The binding site on shikimate kinase poses a problem of mixed chemistry. Its helices and loops present aromatic and aliphatic side chains among acidic and basic ones, so a binder has to cover hydrophobic surface while accommodating the charges beside it. The binder here is a helical minibinder of 93 residues. All structures and binding effects described below come from computation, not from measurement.

Target sequence: MDLVVVNFMEDNQAGVSRLISEFLHRPVTDLNQEIVNLSGQTMDELTMSRGEENLRQIEHDVFGAKLAERNVVLTAPSHVLTRYENLKMLQETGAFVVVLKDQKNADKTFEAMLEQNFGHDRMIDAAELSTKEAARRVAACWSTQKAA

Starting binder: SRMLRILLKGIKKGSDILEEKLDEAKKTGIIDKDFIKEAKNLVNHIAALVKEFESIGLEPTEEFKRLKKRFKKLEKEYEKYKKIYEKYEKISQ

Folding the sequences together gives this model.
């Protein structure tokens, strides 16, 4: 069963991925880093060379490819799920989804919609957590559900 | 600004898919449980993106106003099919 972490926190994407990998003793793929690795370009370089529309399509294609793999741990920025096709793929794969919420900014209607889809027990309020504590909570959430 | 562009793209793309599904239902006359469930999921998704755009507190662009108006029209069309389905389901019980 895949573990997918949807991260609303802008500042800790790579850090949270590394720490989740350490806590779970499993390799973690960060979606943006995977795109960079496959293309050989930074996200900014890809935006300039391919345009935003093509980048969103690459994002969709790489997200889908990672979801098709078994026993993957994947971290992704929340904006990936603003594309309905990505949300639908995630729901249909039966992955274990954990959401790192950010309560610092305005109305979090999109976070609430994800809570409706995945359940309250999959939501971690990370706004006042360190990167390490957020990663620890993700690992704990996964371990608790696996034991049941 | 980049998040706002991503939200606008999501609203537009979701509305394109919703419109396609509504057009298919109009052509075939098939308004079943699967159609209603998928259309509802799309409506809820697009509505959440619209509200997220508004919650960021910036002056709405003309593009956003146009996309919101288009979505509201599609949402009303969905509601008509939902009412038809509910009436048919009640009669079938």
């Amino acid at each position: 069963m895949d573990l997918v972490v949807v991260n609303f926190m802008e500042d800790n994407q790579a850090g949270v991925s590394r720490l989740i990998s350490e806590f779970l003793h499993r390799p973690v793929t960060d979606l943006n880093q995977e795109i960079v690795n496959l293309s050989g370009q930074t996200m900014d370089e890809l935006t300039m060379s391919r345009g935003e529309e093509n980048l969103r399509q690459i994002e969709h294609d790489v997200f889908g490819a990672k979801l098709a793999e078994r026993n993957v741990v994947l971290t992704a920025p929340s904006h990936v799920l603003t594309r309905y096709e990505n949300l639908k793929m995630l729901q249909e794969t039966g992955a274990f989804v954990v959401v790192l919420k950010d309560q610092k900014n305005a109305d979090k209607t999109f976070e609430a919609m994800l809570e409706q889809n995945f359940g309250h027990d999959r939501m971690i309020d990370a706004a006042e957590l360190s990167t390490k504590e957020a990663a620890r909570r993700v690992a704990a959430c996964w371990s608790t559900q696996k034991a049941a | 600004s980049r998040m706002l562009r991503i939200l606008l793209k999501g609203i537009k793309k979701g509305s394109d898919i919703l419109e396609e599904k509504l057009d298919e239902a109009k052509k075939t006359g098939i308004i079943d449980k699967d159609f209603i469930k998928e259309a509802k999921n799309l409506v809820n998704h697009i509505a959440a993106l619209v509200k997220e755009f508004e919650s960021i507190g910036l002056e709405p662009t003309e593009e956003f106003k146009r996309l919101k108006k288009r979505f509201k029209k599609l949402e009303k069309e969905y509601e008509k099919y939902k009412k038809i389905y509910e009436k048919y389901e009640k009669i079938s019980q």

In the starting model, binder helix 1 runs past target H79 and T82 and forms salt bridges with target E52 and E53. Helix 2 stretches from target Y84 and K88 to the patch around T109, F110 and M113. Each variant is built on the parent, meaning the best design so far, and compared with it. Replacements always refer to the binder.

## Variant 1: H45F and E52K

The grip of the H45F/E52K variant on the target is predicted to tighten. Both positions lie on helix 2. Binder H45 rests against target T82, Y84 and L87, and phenylalanine keeps these neighbors and adds R83. A nonpolar ring plausibly suits this largely hydrophobic surface better than imidazole does. At binder position 52, glutamate lies against target F110, whereas lysine forms a salt bridge with target D107.

Elsewhere, binder R2 gains a salt bridge to target E52, and binder I17 eases away from target E85. The replacements arrive together, so neither can take the credit alone. Both are carried forward in the new parent.

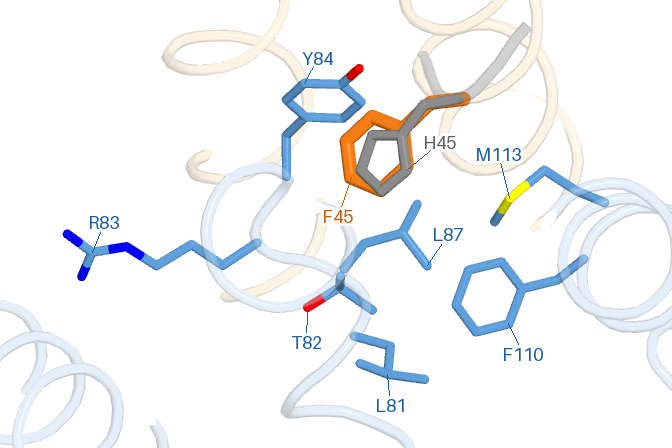
H45F beside target T82, R83, Y84 and L87, with the old side chain in gray, the new one in orange and target residues in blue. In every panel, a dashed line is a polar contact in that particular model; only those that persist from model to model count as bonds in the text.

## Variant 2: F45S and A48E

The F45S and A48E replacements severely compromise predicted affinity for the target. In the parent, F45 covers target T82, R83, Y84 and L87, while A48 sits against target T109, F110 and M113. The variant cannot be placed reliably, so its contacts are unknown. Losing the ring or pushing a carboxylate against hydrophobic side chains could each account for the result. The parent stays.

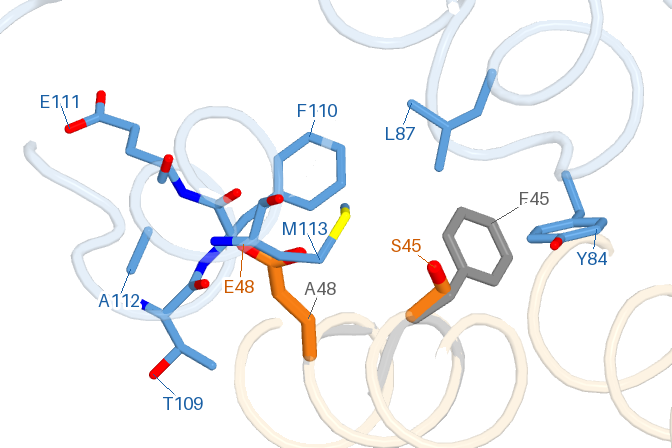
F45S and A48E laid onto the parent's pose, near target Y84, L87, T109, F110 and M113.

## Variant 3: N44Q

According to the prediction, N44Q makes the binder no better or worse at holding the target. Both asparagine and the longer glutamine merely graze target M113 and Q116 from helix 2, which suggests a peripheral position with room for either amide. Binder K13 also comes near the like-charged target R83, with no evident net cost. The parent keeps N44.

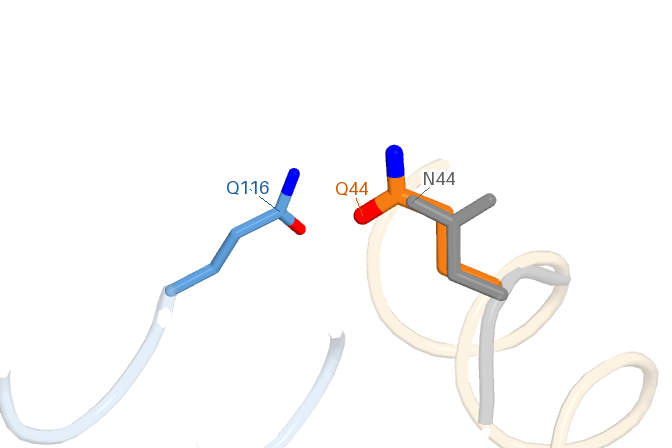
N44Q shown with target Q116.

## Variant 4: G10Q and F45V

Once G10Q and F45V are in the sequence, affinity is expected to be much lower. Binder G10, on helix 1, only brushes target T82, and glutamine may be too bulky there. Valine at 45 is hydrophobic but probably too short to span the surface from target T82 to L87. No dependable binding mode emerges to separate these explanations, and neither replacement is kept.

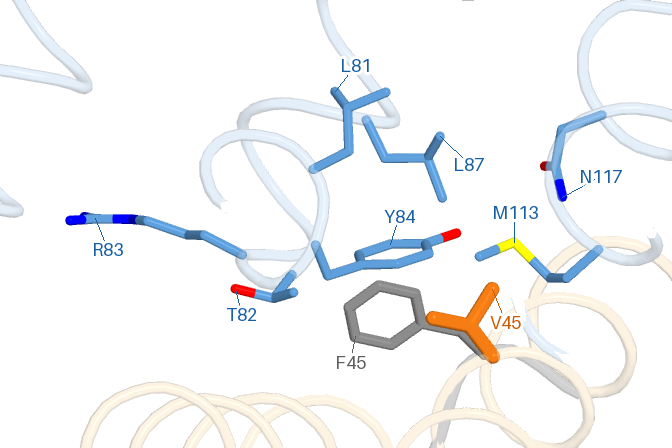
F45V laid onto the parent's pose, near target T82, R83, Y84 and L87.

## Variant 5: I17V and L49F

The I17V/L49F pair is likely a major setback for predicted binding. Binder I17 makes only glancing contact with target Y84 and E85, whereas L49, on helix 2, lies against target T82 and F110. The variant's position on the target is uncertain. Crowding by the rigid ring at 49 is a plausible cause, though a cost from shortening residue 17 cannot be excluded. Both are dropped.

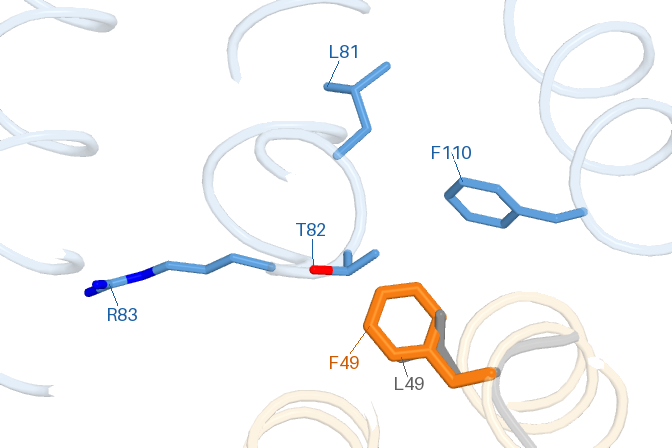
L49F laid onto the parent's pose, near target L81, T82, R83 and F110.

## Variant 6: F45Y

The modelled grip of the F45Y variant on the target loosens sharply. Only a hydroxyl is added to the ring that meets target T82, R83, Y84 and L87, yet the prediction no longer settles on a trustworthy complex. Histidine is accommodated here in the starting design, so polarity alone is an incomplete explanation. More likely, the hydroxyl extends the ring into a place with no room or hydrogen-bond partner for it. F45 stays.

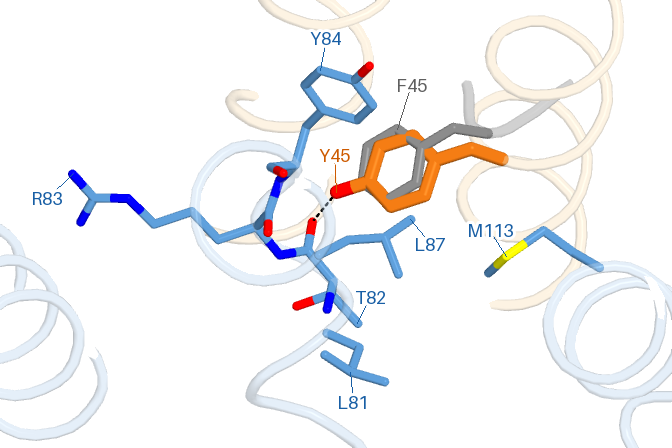
F45Y among target L81, T82, R83, Y84, L87 and M113.

## Variant 7: L49R

The L49R replacement heavily compromises computed affinity for the target. Leucine's contacts with target T82 and F110 give way to a salt bridge with target D44, and the binder adopts a different pose. The original niche appears unsuited to a long, charged side chain, and the new ion pair does not make up for the change. The parent retains leucine.

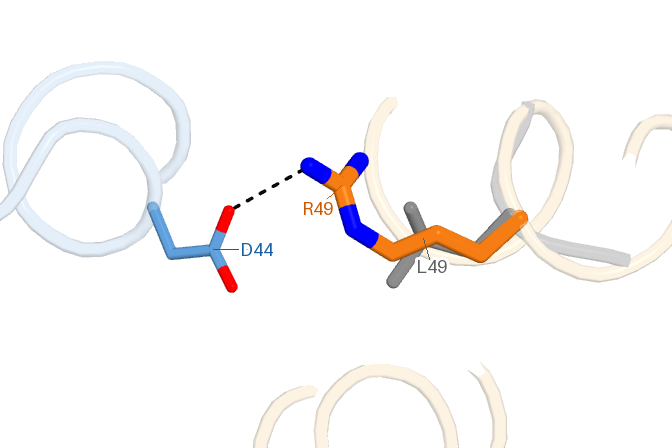
L49R with target D44, the parent binder laid onto the variant's pose.

## Variant 8: K51A

According to the prediction, K51A makes the binder better at holding the target. This helix 2 position touches target T109 both before and after, so the contacts do not explain the gain. Alanine favors helix formation and spares the cost of confining a flexible, charged side chain, and either effect might contribute. K51A joins H45F and E52K in the parent.

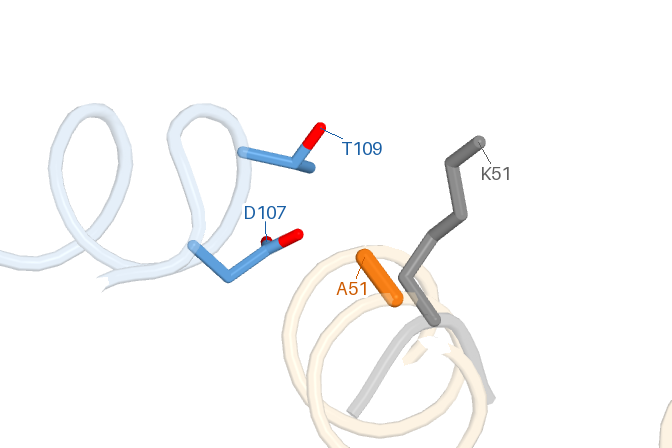
K51A beside target D107 and T109.

## Variant 9: L42A and F45S

Once L42A and F45S are in the sequence, predicted affinity is far lower. Binder L42 and F45, about a turn apart on helix 2, both lean on target Y84. Shrinking them together presumably strips that tyrosine of much of its hydrophobic cover. The model offers no reliable arrangement for the variant, and the loss cannot be divided between the replacements. Neither is retained.

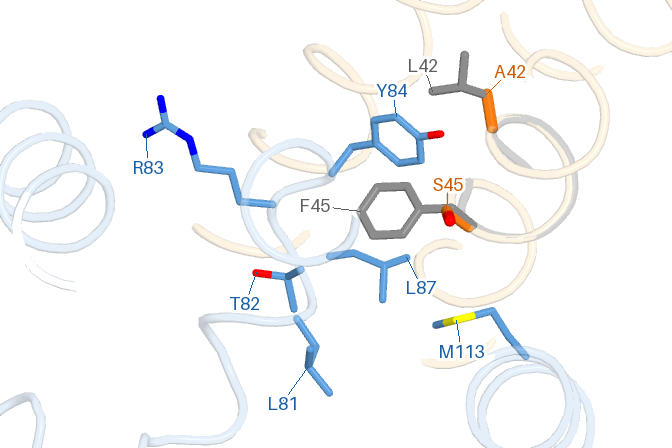
L42A and F45S laid onto the parent's pose, near target T82, R83, Y84 and L87.

## Variant 10: A48V

A48V is likely a setback for predicted affinity. Valine meets the same target residues as alanine: T109, F110 and M113. Nearby, however, binder L49 loses contact with target F110, while binder F45 picks up target M113. The branched side chain seems to act as a wedge, disturbing its neighbor's fit despite being more hydrophobic. The parent keeps A48.

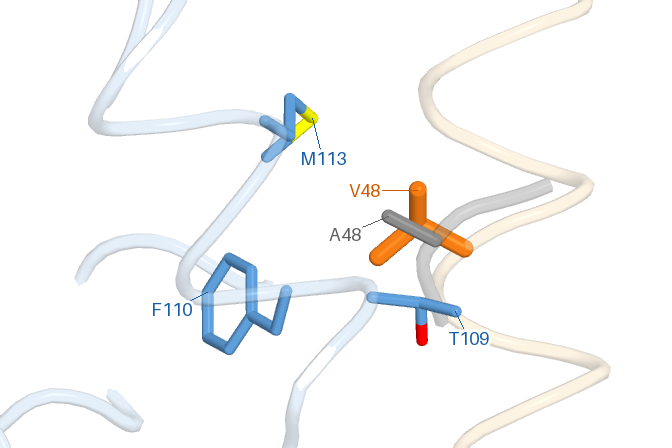
A48V facing target T109, F110 and M113.

## Variant 11: R2K and F45W

The grip of the R2K/F45W variant on the target is expected to loosen greatly. In the parent, R2 on helix 1 forms a salt bridge with target E52 and lies near the like-charged target R56. Lysine preserves the charge, whereas tryptophan adds considerable bulk at 45. No credible placement is found. Given the tyrosine result, the larger ring is the likelier cause, although this variant does not isolate it. The parent is unchanged.

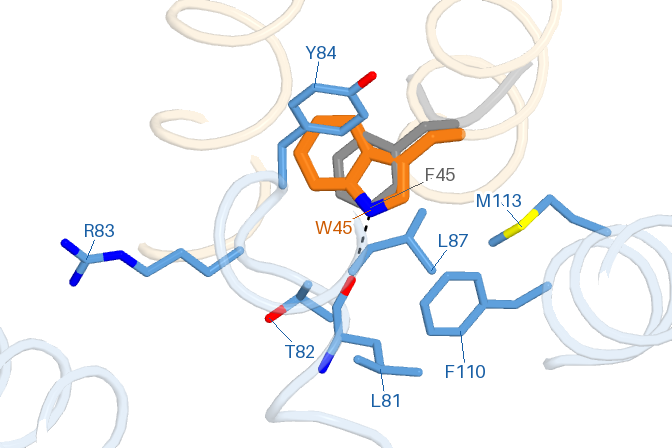
F45W with target T82, R83, Y84, L87, F110 and M113.

## Variant 12: N41W and F45Y

The N41W and F45Y replacements badly compromise predicted affinity for the target. Binder N41, on helix 2, only skims target Y84. Tryptophan could in principle offer that ring more surface, but the variant has no well-defined binding mode. Since F45Y alone does similar damage, this shows only that N41W does not rescue it. Both are discarded.

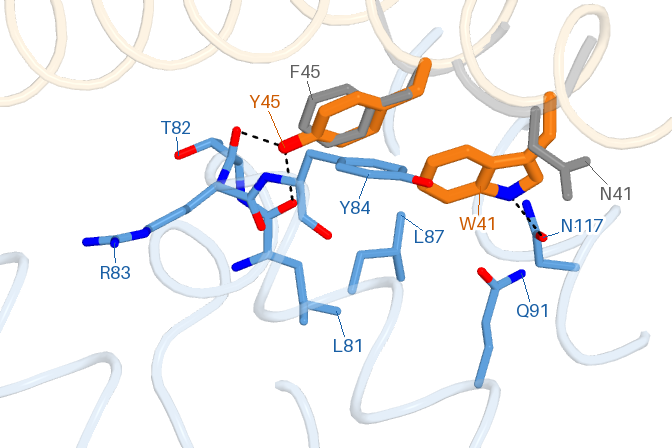
N41W and F45Y near target T82, R83, Y84, L87 and Q91.

## Variant 13: K9Y

According to the prediction, K9Y makes the binder better at holding the target. Lysine at this helix 1 position forms a salt bridge with target E53. Tyrosine gives that up, lies against target E53, R56 and R83, and hydrogen-bonds to R83. A neutral ring can rest along these long side chains without repelling the arginines, which probably suits the patch better than another positive charge.

Binder R2 also trades target E52 for D44 as its salt-bridge partner and moves clear of target R56. Binder I17 regains target E85, and F45 reaches target L81. These shifts may share in the gain. K9Y is carried forward.

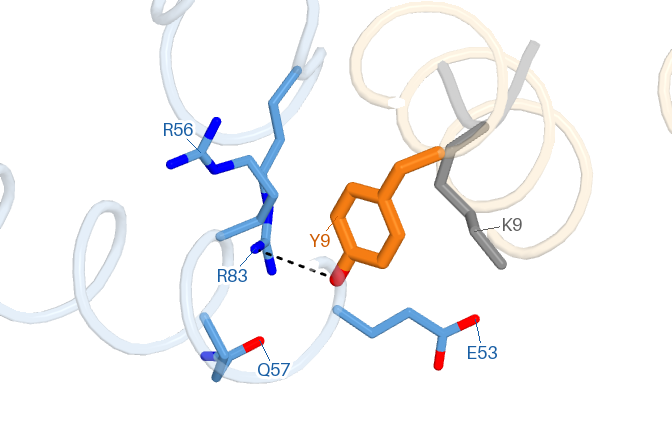
K9Y among target E53, R56, Q57 and R83.

## Variant 14: R66K

Once R66K is in the sequence, affinity is expected to be essentially unchanged. Neither side chain at this helix 3 position makes lasting contact with the target. The hydrogen bond between binder Y9 and target R83 disappears, hinting that it is not essential to the benefit of tyrosine. The parent keeps R66.

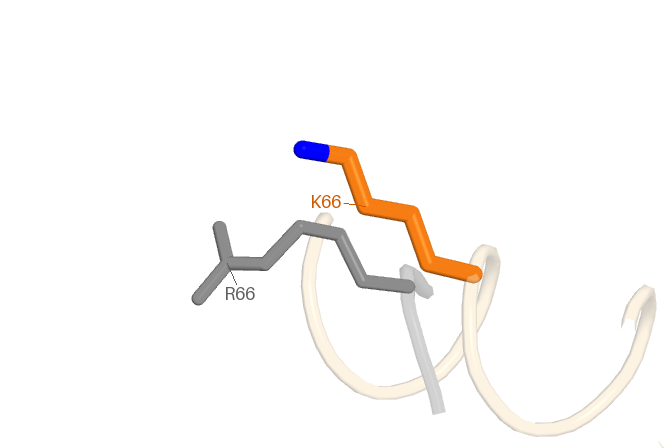
R66K, with no target residue close enough to be drawn.

## Variant 15: K21S

K21S is likely a wash for predicted binding. This helix 1 position has no persistent target partner as either lysine or serine, so there is apparently little at the interface to gain or lose. The replacement is not adopted.

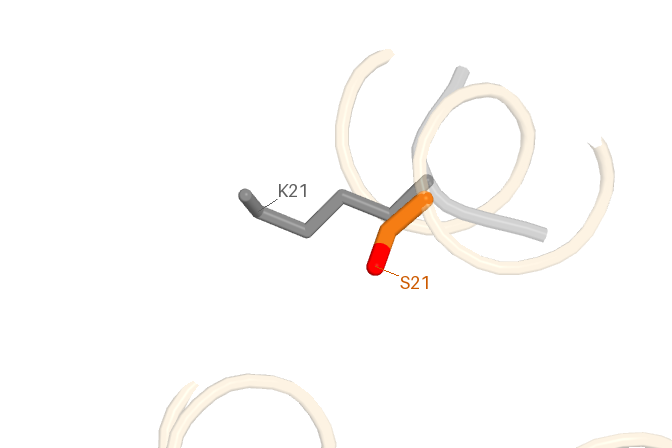
K21S, with no target residue near enough to appear.

## The resulting design

The best design overall is variant 13, which carries K9Y, H45F, K51A and E52K. Its predicted binding is far better than that of the starting design, and its interface is modelled with confidence.

Final binder: SRMLRILLYGIKKGSDILEEKLDEAKKTGIIDKDFIKEAKNLVNFIAALVAKFESIGLEPTEEFKRLKKRFKKLEKEYEKYKKIYEKYEKISQ

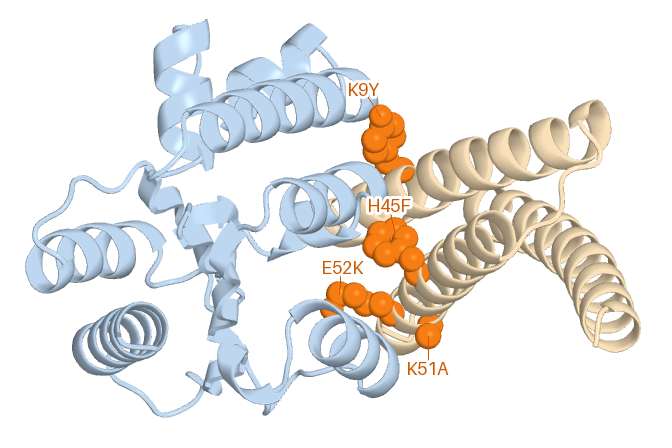
The final complex, with the target in pale blue, the binder in pale orange and the side chains that differ from the start as orange spheres.

## What this target wants

The predictions favor a closely fitted hydrophobic face on binder helix 2. At its center is phenylalanine at 45, against target L81, T82, R83, Y84, L87 and M113. Tyrosine is disfavored there, and serine, valine and tryptophan all fare badly, though only tested alongside other replacements. Alanine at 48 suits target F110 and M113, leucine at 49 spans target T82 and F110, and L42 covers target Y84. The models argue against branching at 48 and arginine at 49, and less directly against charge at 48 or a ring at 49.

Toward the edges, they favor alanine at 51 beside target T109, and tyrosine at 9 against target E53, R56 and R83. Lysine at 52 is compatible, but its own contribution is unproven, and in the final model it rests on target F110 without the D107 salt bridge. Binder R2 and E38 pair with target D44 and K88, respectively, while the replacements tried at 21, 44 and 66 make little difference. Overall, the predictions reward side chains that fit the surface over those that simply add bulk or a salt bridge.